# Supplementary Note: Sequence Changes in a Nanobody Against a YCII-Related Domain Protein

Target, a YCII-related domain-containing protein from Actinomycetes: MSAPMTAEQVYARMARLPFYVVLMQPTGRYQPDSEPGRELMRAHLQWQLELEEEGRLLAAGPLNYGQPVRRDHPIVNAGGMYIIAAASDQEAAEIAAQEPFAVAGWRTYVVCSWLLNEGVARECAAAVIDRFGPGGAAAAG

Starting nanobody, 113 residues: DVQLVESGGGLVQPGGSLRLSCAASESTFEKTLIAWYRQGPGEQRELVAVIYSDGIAVYADSVKGRFTISRDNAKNMVYLLMSNLRPEDTAVYYCNRGPGGPWGQGTQVTVSS

Structure prediction before any mutation:
């Protein structure tokens, strides 16, 4: 059995990949089963697919899937999230503002900076940051 | 390489109409959204309307029902038809593709009685 890592060894191992997490929460307008709601959902899904095909989207999905949110706590009120690479806070904000439900006022959102330090996906996430993160190849033009 | 050029602005009376144009020079970007933004005097730039690659159009509350965004892929053109214009629509209007693209000079729309 090997000895536990020192704190210094753990710090040296951290990937420190700078992503943005976008947390989304429905507004009172959110009616996904209505005809306008189905149209917005189609646009949203296509929008996310385009981010994924570009290589900028690390992950996306609903929070609390399959169960209603019952907690009266600000952190757990989000209904979904996605994680993207962007060259700056401004670019991340521009991406988030273009999401179809957000444009229509059916969702609100917050954009959080996030460092990916640990995880089995670190290597593929590094490639996303190399291309689309601060100083990345896409920003160089 | 790829630049988007805005045109069609002008002076119009309240209740009038204008059609703005957004032209790509030579583009491989037809698979991306195109958005119109506007910036009024002393204001931050705000998103007004988006047309997504599948042709779905979505609008900010301030213009819904008055503005129509459309896309002509054969001509590499996106249009913003503005109807029932109000003084608060006075702004420089910009189009931009997806995140991170450079901003053009825009086209001025002035709504004044």
């Amino acid at each position: 059995m090997s000895a536990p890592m020192t704190a210094e060894q753990v710090y040296a191992r951290m990937a420190r990949l700078p992503f943005y997490v976008v947390l989304m929460q429905p507004t009172g307008r959110y009616q996904p089963d209505s005809e306008p709601g189905r149209e917005l959902m189609r646009a949203h899904l296509q929008w996310q697919l385009e981010l994924e095909e570009e290589g900028r989207l690390l992950a996306a999905g609903p929070l609390n899937y399959g169960q209603p949110v019952r907690r009266d706590h600000p952190i757990v009120n989000a209904g979904g999230m996605y994680i993207i690479a962007a060259a700056s806070d401004q670019e991340a904000a521009e991406i988030a503002a273009q999401e179809p439900f957000a444009v229509a006022g059916w969702r609100t959102y917050v954009v959080c900076s996030w460092l990916l330090n640990e995880g089995v996906a670190r290597e593929c996430a590094a490639a996303v940051i190399d291309r689309f993160g601060p100083g990345g190849a896409a920003a160089a033009g | 390489d790829v630049q988007l050029v805005e045109s069609g602005g002008g002076l119009v009376q309240p209740g009038g109409s204008l059609r703005l144009s957004c032209a790509a020079s030579e583009s491989t970007f037809e698979k991306t959204l195109i958005a119109w933004y506007r910036q009024g005097p002393g204001e931050q730039r705000e998103l007004v309307a988006v047309i997504y690659s599948d042709g779905i159009a979505v609008y900010a509350d301030s213009v819904k029902g008055r503005f129509t965004i459309s896309r002509d892929n054969a001509k590499n053109m996106v249009y913003l038809l503005m109807s029932n214009l109000r003084p608060e629509d006075t702004a420089v209007y910009y189009c931009n593709r997806g995140p991170g693209g450079p901003w053009g000079q825009g086209t001025q729309v002035t709504v004044s009685s």

Residues are numbered sequentially along each chain as shown, not by an antibody numbering scheme. The labels of better or worse binding rest on interface scores computed from predicted structures; neither the structures nor the outcomes are measured.

## The site

The modelled site on the target is mostly helical. Apolar and aromatic residues (L40, A43, W47, L51, I95, V103, A104) lie among charged ones (E39, R42, E50, E54, E91, E94), with Q98 and P100 close by and R29 and R56 in loops.

In the starting nanobody, CDR2 supplies much of the contact. Y52 packs on the target's A43, W47 and P100, and its side chain hydrogen-bonds to the backbone of Q98. S53 hydrogen-bonds to E50, D54 forms a salt bridge with R42, I56 packs on E39, R42 and A43, and V58 packs on L40, V103 and A104. L33 in CDR1 packs on Q98, P99 in CDR3 packs on E91 and I95, and framework residue D61 pairs with R29. This design is the first running best.

## 1. Y52I/S53T

This mutant carries two neighbouring CDR2 replacements, Y52I and S53T, and its predicted affinity is far lower. The running best stays as it was. Y52 had packed on A43, W47 and P100 and bonded to the backbone of Q98, while S53 had bonded to E50. The mutant's pose is too uncertain for its new contacts to be read. Isoleucine has neither the aromatic ring nor the hydroxyl of tyrosine, which may explain part of the loss, but the pair is not separated here.

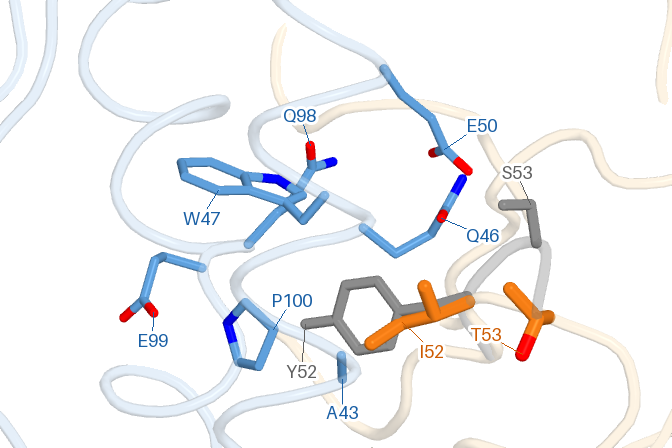
Y52I and S53T laid onto the earlier design's pose, with the old side chains in gray, the new ones in orange and target residues, including W47, E50, Q98 and P100, in blue. Only one of the repeated predictions is pictured each time, with dashes for its possible hydrogen bonds; the description keeps to bonds found in a majority of the models.

## 2. T32H/Y52F

T32H in CDR1 is joined by Y52F in CDR2, and the mutant scores far below the running best, which is retained. T32 had made only slight contact with E50, whereas Y52 was a central contact. Phenylalanine keeps the ring but lacks the hydroxyl, so it cannot make the side-chain bond to the backbone of Q98. That missing bond is a plausible cause. Even so, the prediction yields no dependable pose, and T32H may contribute.

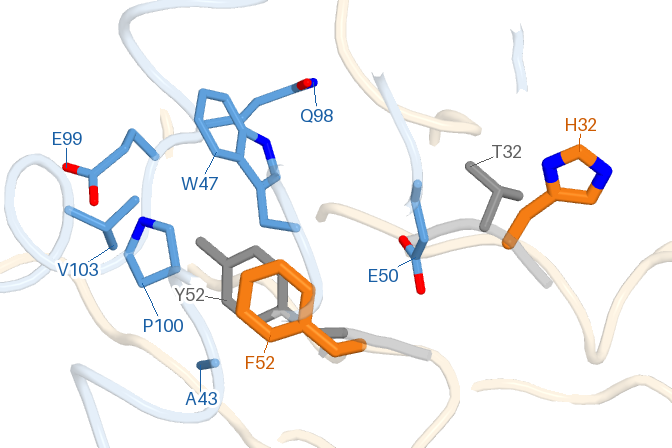
Y52F and T32H laid onto the earlier design's pose, near target residues W47, E50, Q98 and P100.

## 3. F29I/P99F

The replacements are F29I in CDR1 and P99F in CDR3. Together they are predicted to improve binding, and the mutant becomes the running best. Residue 29 has no steady target contact before or after. At position 99, proline had packed on E91 and I95; phenylalanine packs instead on W47, E50, L51 and E54. N96 also gains a hydrogen bond to Q98. The contacts point towards P99F, perhaps because a large aromatic side chain suits the surface around W47 and L51, though F29I is not tested alone.

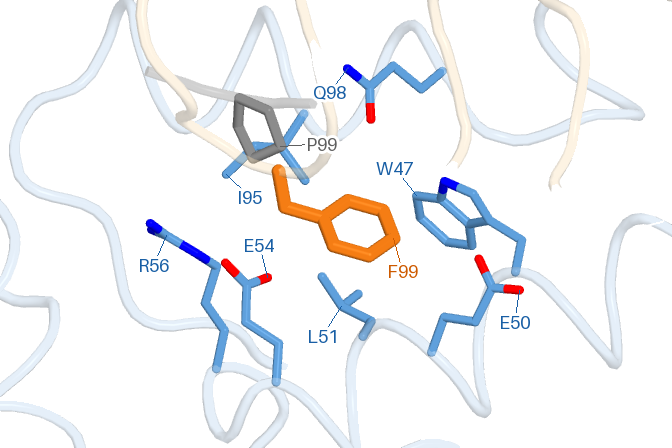
P99F in CDR3, with target residues W47, E50, L51, E54, R56, I95 and Q98.

## 4. S53T/N96Y

With S53T in CDR2 and N96Y in CDR3, predicted affinity is essentially unchanged, and the running best is kept. S53 had hydrogen-bonded to E50; T53 packs on E50 without that bond. Y96 keeps the bond to Q98 that N96 made and adds packing on the same residue, while F99 gains packing on R56. The lost bond may be offset by the added packing, which would fit a neutral result.

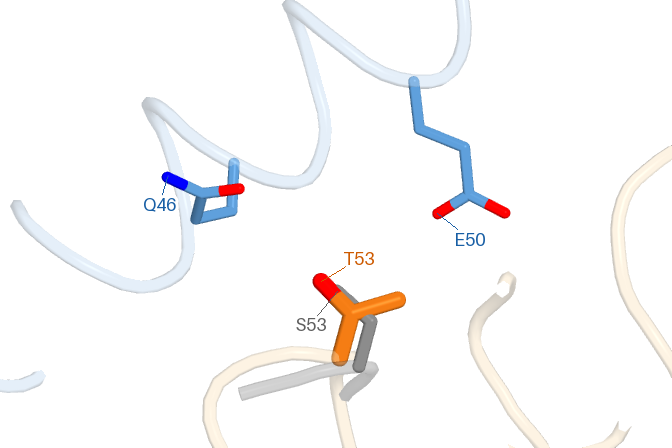
S53T in CDR2, beside target residues Q46 and E50.

## 5. L33P/S53T

Here L33P in CDR1 accompanies S53T, and the mutant scores below the running best, which does not change. L33 had packed on Q98; P33 only grazes W47 and E50. T53 this time keeps the hydrogen bond to E50 and packs on it as well, yet N96 loses its bond to Q98. Since S53T was part of a neutral pair in the previous mutant, L33P is the likelier source of the loss. Proline's rigid backbone may suit this position poorly, though the contacts do not prove it.

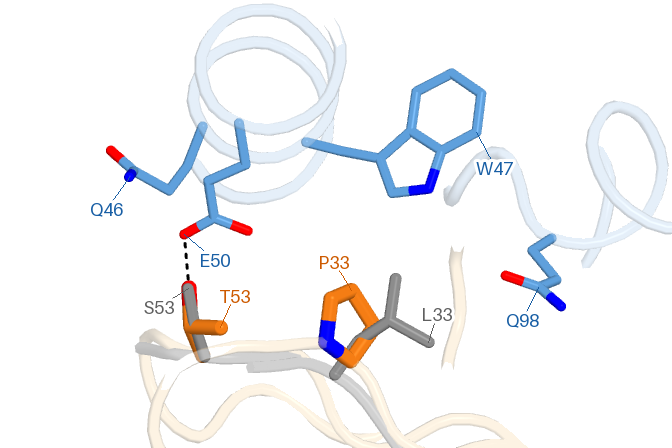
S53T and L33P, with target residues Q46, W47, E50 and Q98.

## 6. I56N/N96Y

I56N in CDR2 and N96Y in CDR3 are together predicted to impair binding, so the running best carries on. I56 had packed on E39 and A43. N56 still packs on A43, and its side chain hydrogen-bonds to the backbone of E39, but Y52 no longer packs on A43. Y96 again both bonds to and packs on Q98, as it did in a neutral pair. Suspicion therefore falls on I56N, possibly because polar asparagine is a weaker partner than isoleucine for apolar A43.

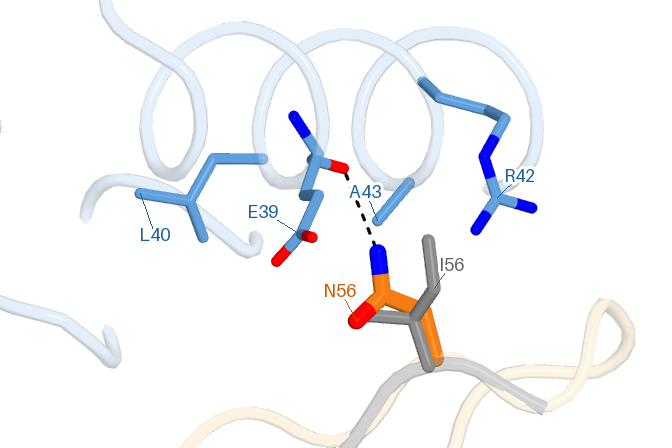
I56N in CDR2, facing target residues E39, L40, R42 and A43.

## 7. L33V/Y59E

This mutant combines L33V in CDR1 with Y59E in CDR2. Predicted affinity is higher, and it becomes the running best. V33 exchanges leucine's packing on Q98 for light contact with W47, E50 and Q98. Residue 59 stays peripheral, touching V103 lightly. Elsewhere, Y37 packs on E94, F99 packs on R56 and the backbone of G98 bonds to Q98, while I56 loses A43, V58 loses L40 and N96 loses its bond to Q98. With gains and losses so mixed, the contacts do not clearly explain the improvement or assign it to either replacement.

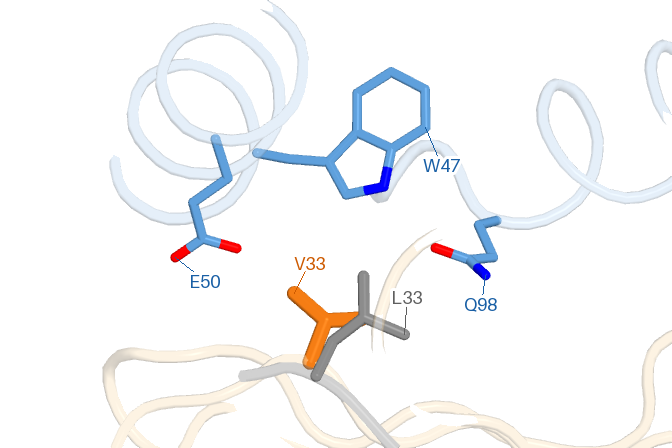
L33V in CDR1, near target residues W47, E50 and Q98.

## 8. E59V/F99K

E59V in CDR2 and F99K in CDR3 give a mutant that scores far below the running best, which stands. V59 makes the same light contact with V103 as E59. F99 had packed on W47, E50, L51, E54, R56 and I95; K99 packs only on E54, although its backbone still bonds to R56. The backbone bond from G98 to Q98 also disappears. Lysine is charged, which probably suits W47, L51 and I95 badly even with acidic residues nearby.

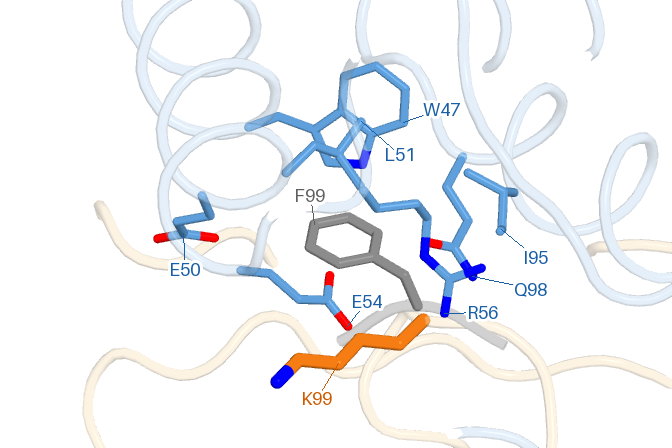
F99K in CDR3, with target residues W47, E50, L51, E54, R56, I95 and Q98.

## 9. A35P/V58A

A35P in CDR1 and V58A in CDR2 are predicted to impair binding, and the running best is unchanged. Residue 35 packs on Q98 in both versions. V58 had packed on V103 and A104, whereas A58 reaches only V103. Alanine's smaller side chain offers less apolar surface, a reasonable partial explanation, but a proline at position 35 could also do harm that the contacts do not show.

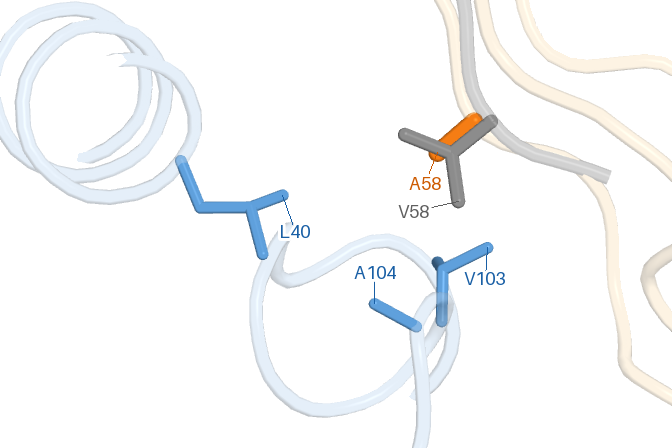
V58A in CDR2, beside target residues L40, V103 and A104.

## 10. Y52L/F99I

Two aromatic residues are replaced at once, by Y52L in CDR2 and F99I in CDR3. Predicted affinity falls far below that of the running best, which is retained. Y52 had combined packing on A43, W47 and P100 with a bond to the backbone of Q98, and F99 had packed broadly from W47 to I95. No trustworthy pose emerges for the mutant. Loss of both aromatic rings may be responsible, but the two effects cannot be divided.

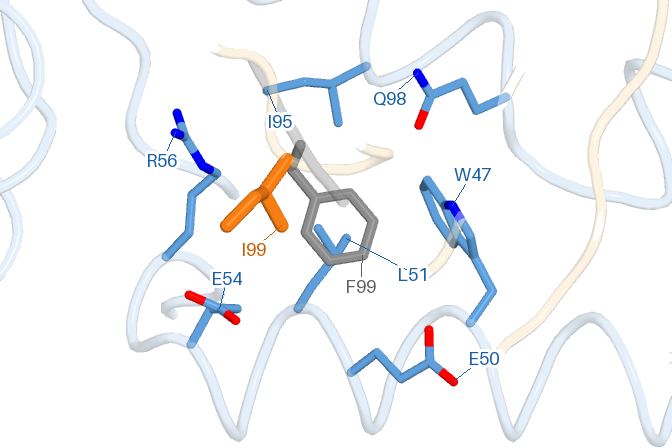
F99I in CDR3, with target residues W47, E50, L51, E54, R56, I95 and Q98.

## 11. D54L/E59Y

D54L and E59Y both fall in CDR2, the second restoring the tyrosine of the starting design. The mutant scores above the running best and takes its place. D54 had by now only light contact with R42 and A43; L54 packs on R42 and Q46. Y59, like E59, merely touches V103. V50 gains packing on V103, I56 on A43 and V58 on L40, while Y37 and R45 lose their contacts with E94. Leucine's larger apolar side chain may help by filling space that aspartate left open, although E59Y could share the effect.

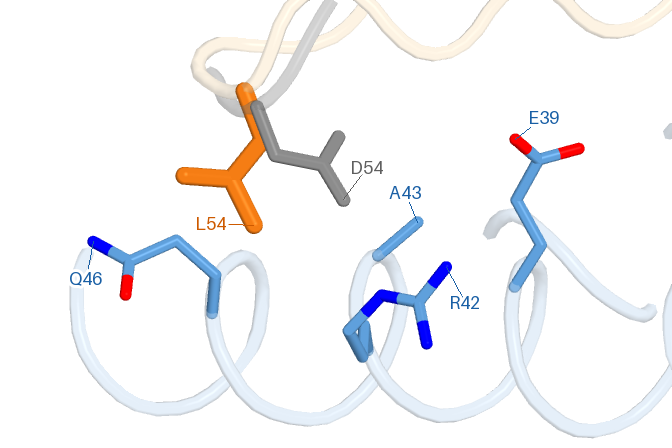
D54L in CDR2, near target residues E39, R42, A43 and Q46.

## 12. I56V/F99T

With I56V in CDR2 and F99T in CDR3, the mutant is predicted to bind far more weakly, and the running best holds. V56 keeps the packing on E39 and A43. T99 packs on E50, L51 and E54 and adds a hydrogen bond to E54, but it gives up W47. V50 loses V103, L54 loses R42 and N96 loses its bond to Q98. The small, non-aromatic threonine is probably a poor substitute for phenylalanine, and one new polar bond does not appear to compensate.

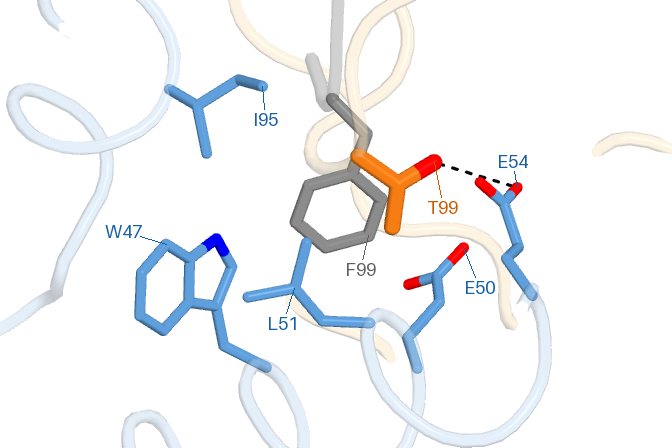
F99T in CDR3, with target residues W47, E50, L51, E54 and I95.

## 13. V58A/Y59L

V58A and Y59L, adjacent in CDR2, lower the predicted affinity, and the running best remains. V58 had packed on L40, V103 and A104; A58 keeps only V103. L59 touches V103 and A104 lightly, much as Y59 touched V103. The smaller side chain at position 58 is again the likelier cause, with Y59L not excluded.

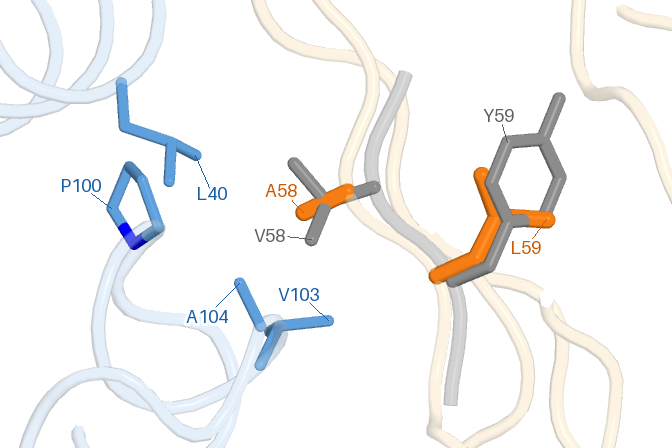
V58A and Y59L in CDR2, beside target residues L40, P100, V103 and A104.

## 14. G98E/F99P

In CDR3, G98E sits next to F99P, and the mutant scores far below the running best, which is kept. G98 had only brushed Q98, while F99 had packed on W47, E50 and L51. The prediction does not settle on a reliable pose. G98E brings a negative charge to a surface rich in glutamates, so repulsion is possible, but the loss of phenylalanine is an equally open explanation.

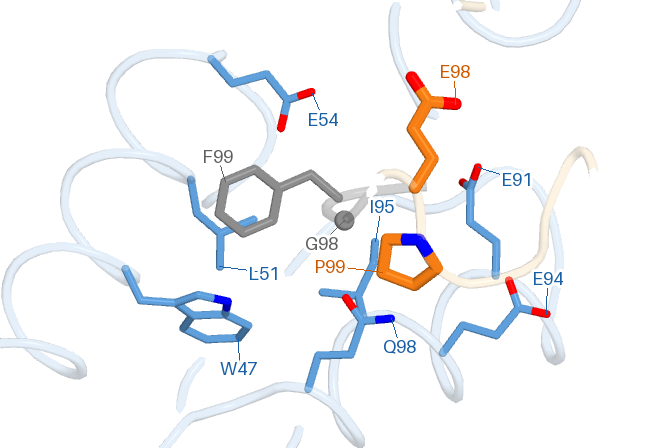
F99P and G98E laid onto the earlier design's pose, near target residues W47, L51, E54, E91, E94, I95 and Q98.

## 15. L54M/F99P

L54M in CDR2 is paired with F99P in CDR3. Binding is predicted to be severely impaired, and the running best does not move. M54 packs on A43 and Q46 where L54 had packed on R42 and Q46. P99 leaves W47, E50 and L51 and packs on E94 and I95 instead. N96 loses its bond to Q98, though L47 gains packing there. Proline's smaller, non-aromatic side chain probably accounts for much of the loss, since M54 still packs on the target.

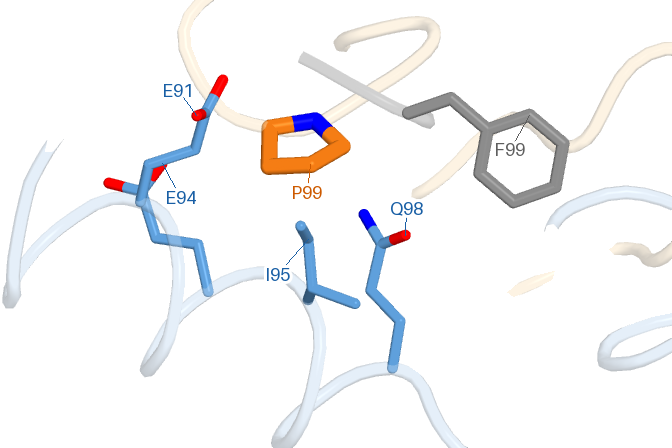
F99P, with the old binder laid onto the new pose, near target residues E91, E94, I95 and Q98.

## 16. V33A/L54Q

V33A in CDR1 and L54Q in CDR2 produce a far lower predicted affinity, leaving the running best in place. A33 retains slight contact with W47 and E50 but not Q98. Q54 packs on Q46, and its side chain hydrogen-bonds to the backbone of R42, replacing leucine's packing on R42. R45 regains a salt bridge with E94 and L47 packs on Q98, while V50 loses V103. Both replacements reduce apolar surface, but the contacts do not fully explain so large a drop.

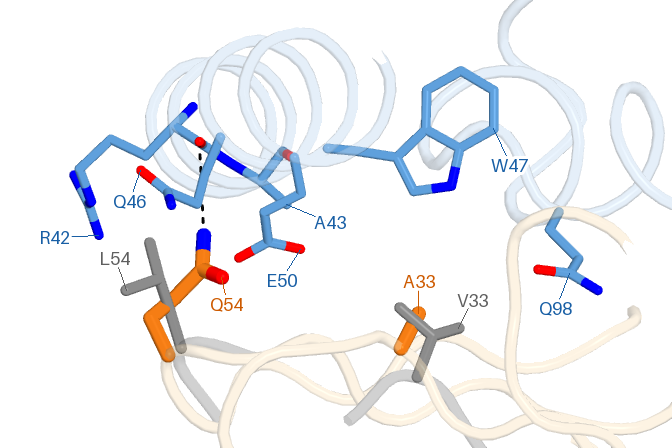
L54Q and V33A, with target residues R42, A43, Q46, W47, E50 and Q98.

## 17. V50N/Y52Q

The replacements V50N and Y52Q, both in CDR2, put the mutant far below the running best, which is again retained. N50 trades packing on V103 for a side-chain bond to the backbone of Q98. Q52 still packs on W47 and bonds to the backbone of A43, but it loses P100 and tyrosine's bond to the backbone of Q98. Glutamine has no aromatic ring, a likely contributor, though V50N also removes an apolar contact.

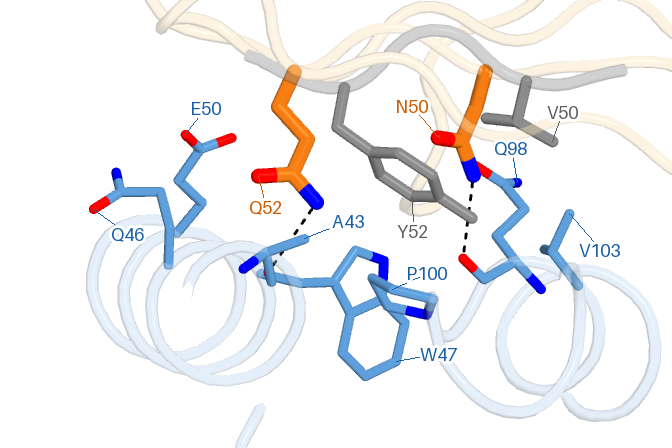
Y52Q and V50N in CDR2, near target residues A43, Q46, W47, E50, Q98, P100 and V103.

## The final design

The overall best is the D54L/E59Y mutant, which also carries F29I, P99F and L33V from earlier steps. Its predicted affinity is far higher than that of the starting nanobody, and its modelled interface is confident.

Final nanobody: DVQLVESGGGLVQPGGSLRLSCAASESTIEKTVIAWYRQGPGEQRELVAVIYSLGIAVYADSVKGRFTISRDNAKNMVYLLMSNLRPEDTAVYYCNRGFGGPWGQGTQVTVSS

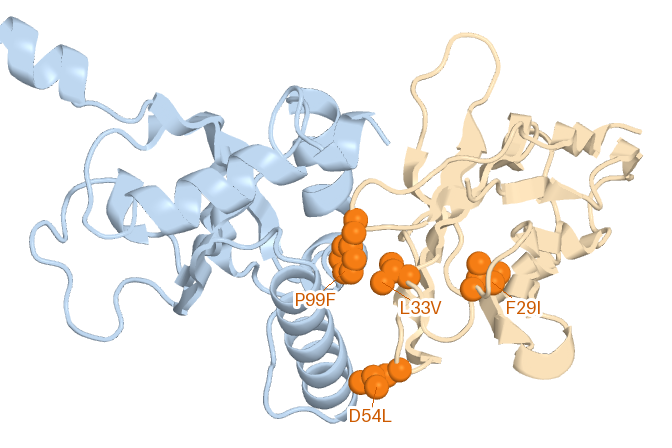
The whole final complex, with the target in pale blue, the binder in pale orange and the side chains that differ from the start as orange spheres.

## What this target wants from a binder

The predictions favor two aromatic anchors. At position 52, tyrosine packs on W47 and P100 and bonds to the backbone of Q98; isoleucine, phenylalanine, leucine and glutamine all come with large predicted losses. At position 99, phenylalanine packs on W47, E50 and L51; lysine, isoleucine, threonine and proline all fare far worse. Every one of these mutants carried a second replacement, so the pattern is stronger than any single case.

Around the anchors, apolar side chains are favored. Valine at 58 reaches L40, V103 and A104, and alanine there accompanies a loss twice. Isoleucine at 56 suits E39 and A43 better than asparagine appears to, while valine is not resolved. Leucine at 54, packing on R42 and Q46, is in the best design; aspartate, methionine and glutamine all appear in weaker ones, always with another change. Valine at 50 packs on V103, and asparagine there is doubtful.

Some positions look more tolerant. S53T and N96Y together are neutral, provided the contacts with E50 and Q98 are largely kept. Position 59 touches the target only lightly and shows no clear preference. At position 33, valine is in the best design, while proline and alanine appear in weaker mutants. D61 forms a salt bridge with R29 and was never varied, so keeping it is merely prudent.

The predictions advise against trading the aromatic residues at 52 and 99 for smaller or charged ones, shrinking the apolar contact at 58, or expecting a new hydrogen bond to repay lost packing.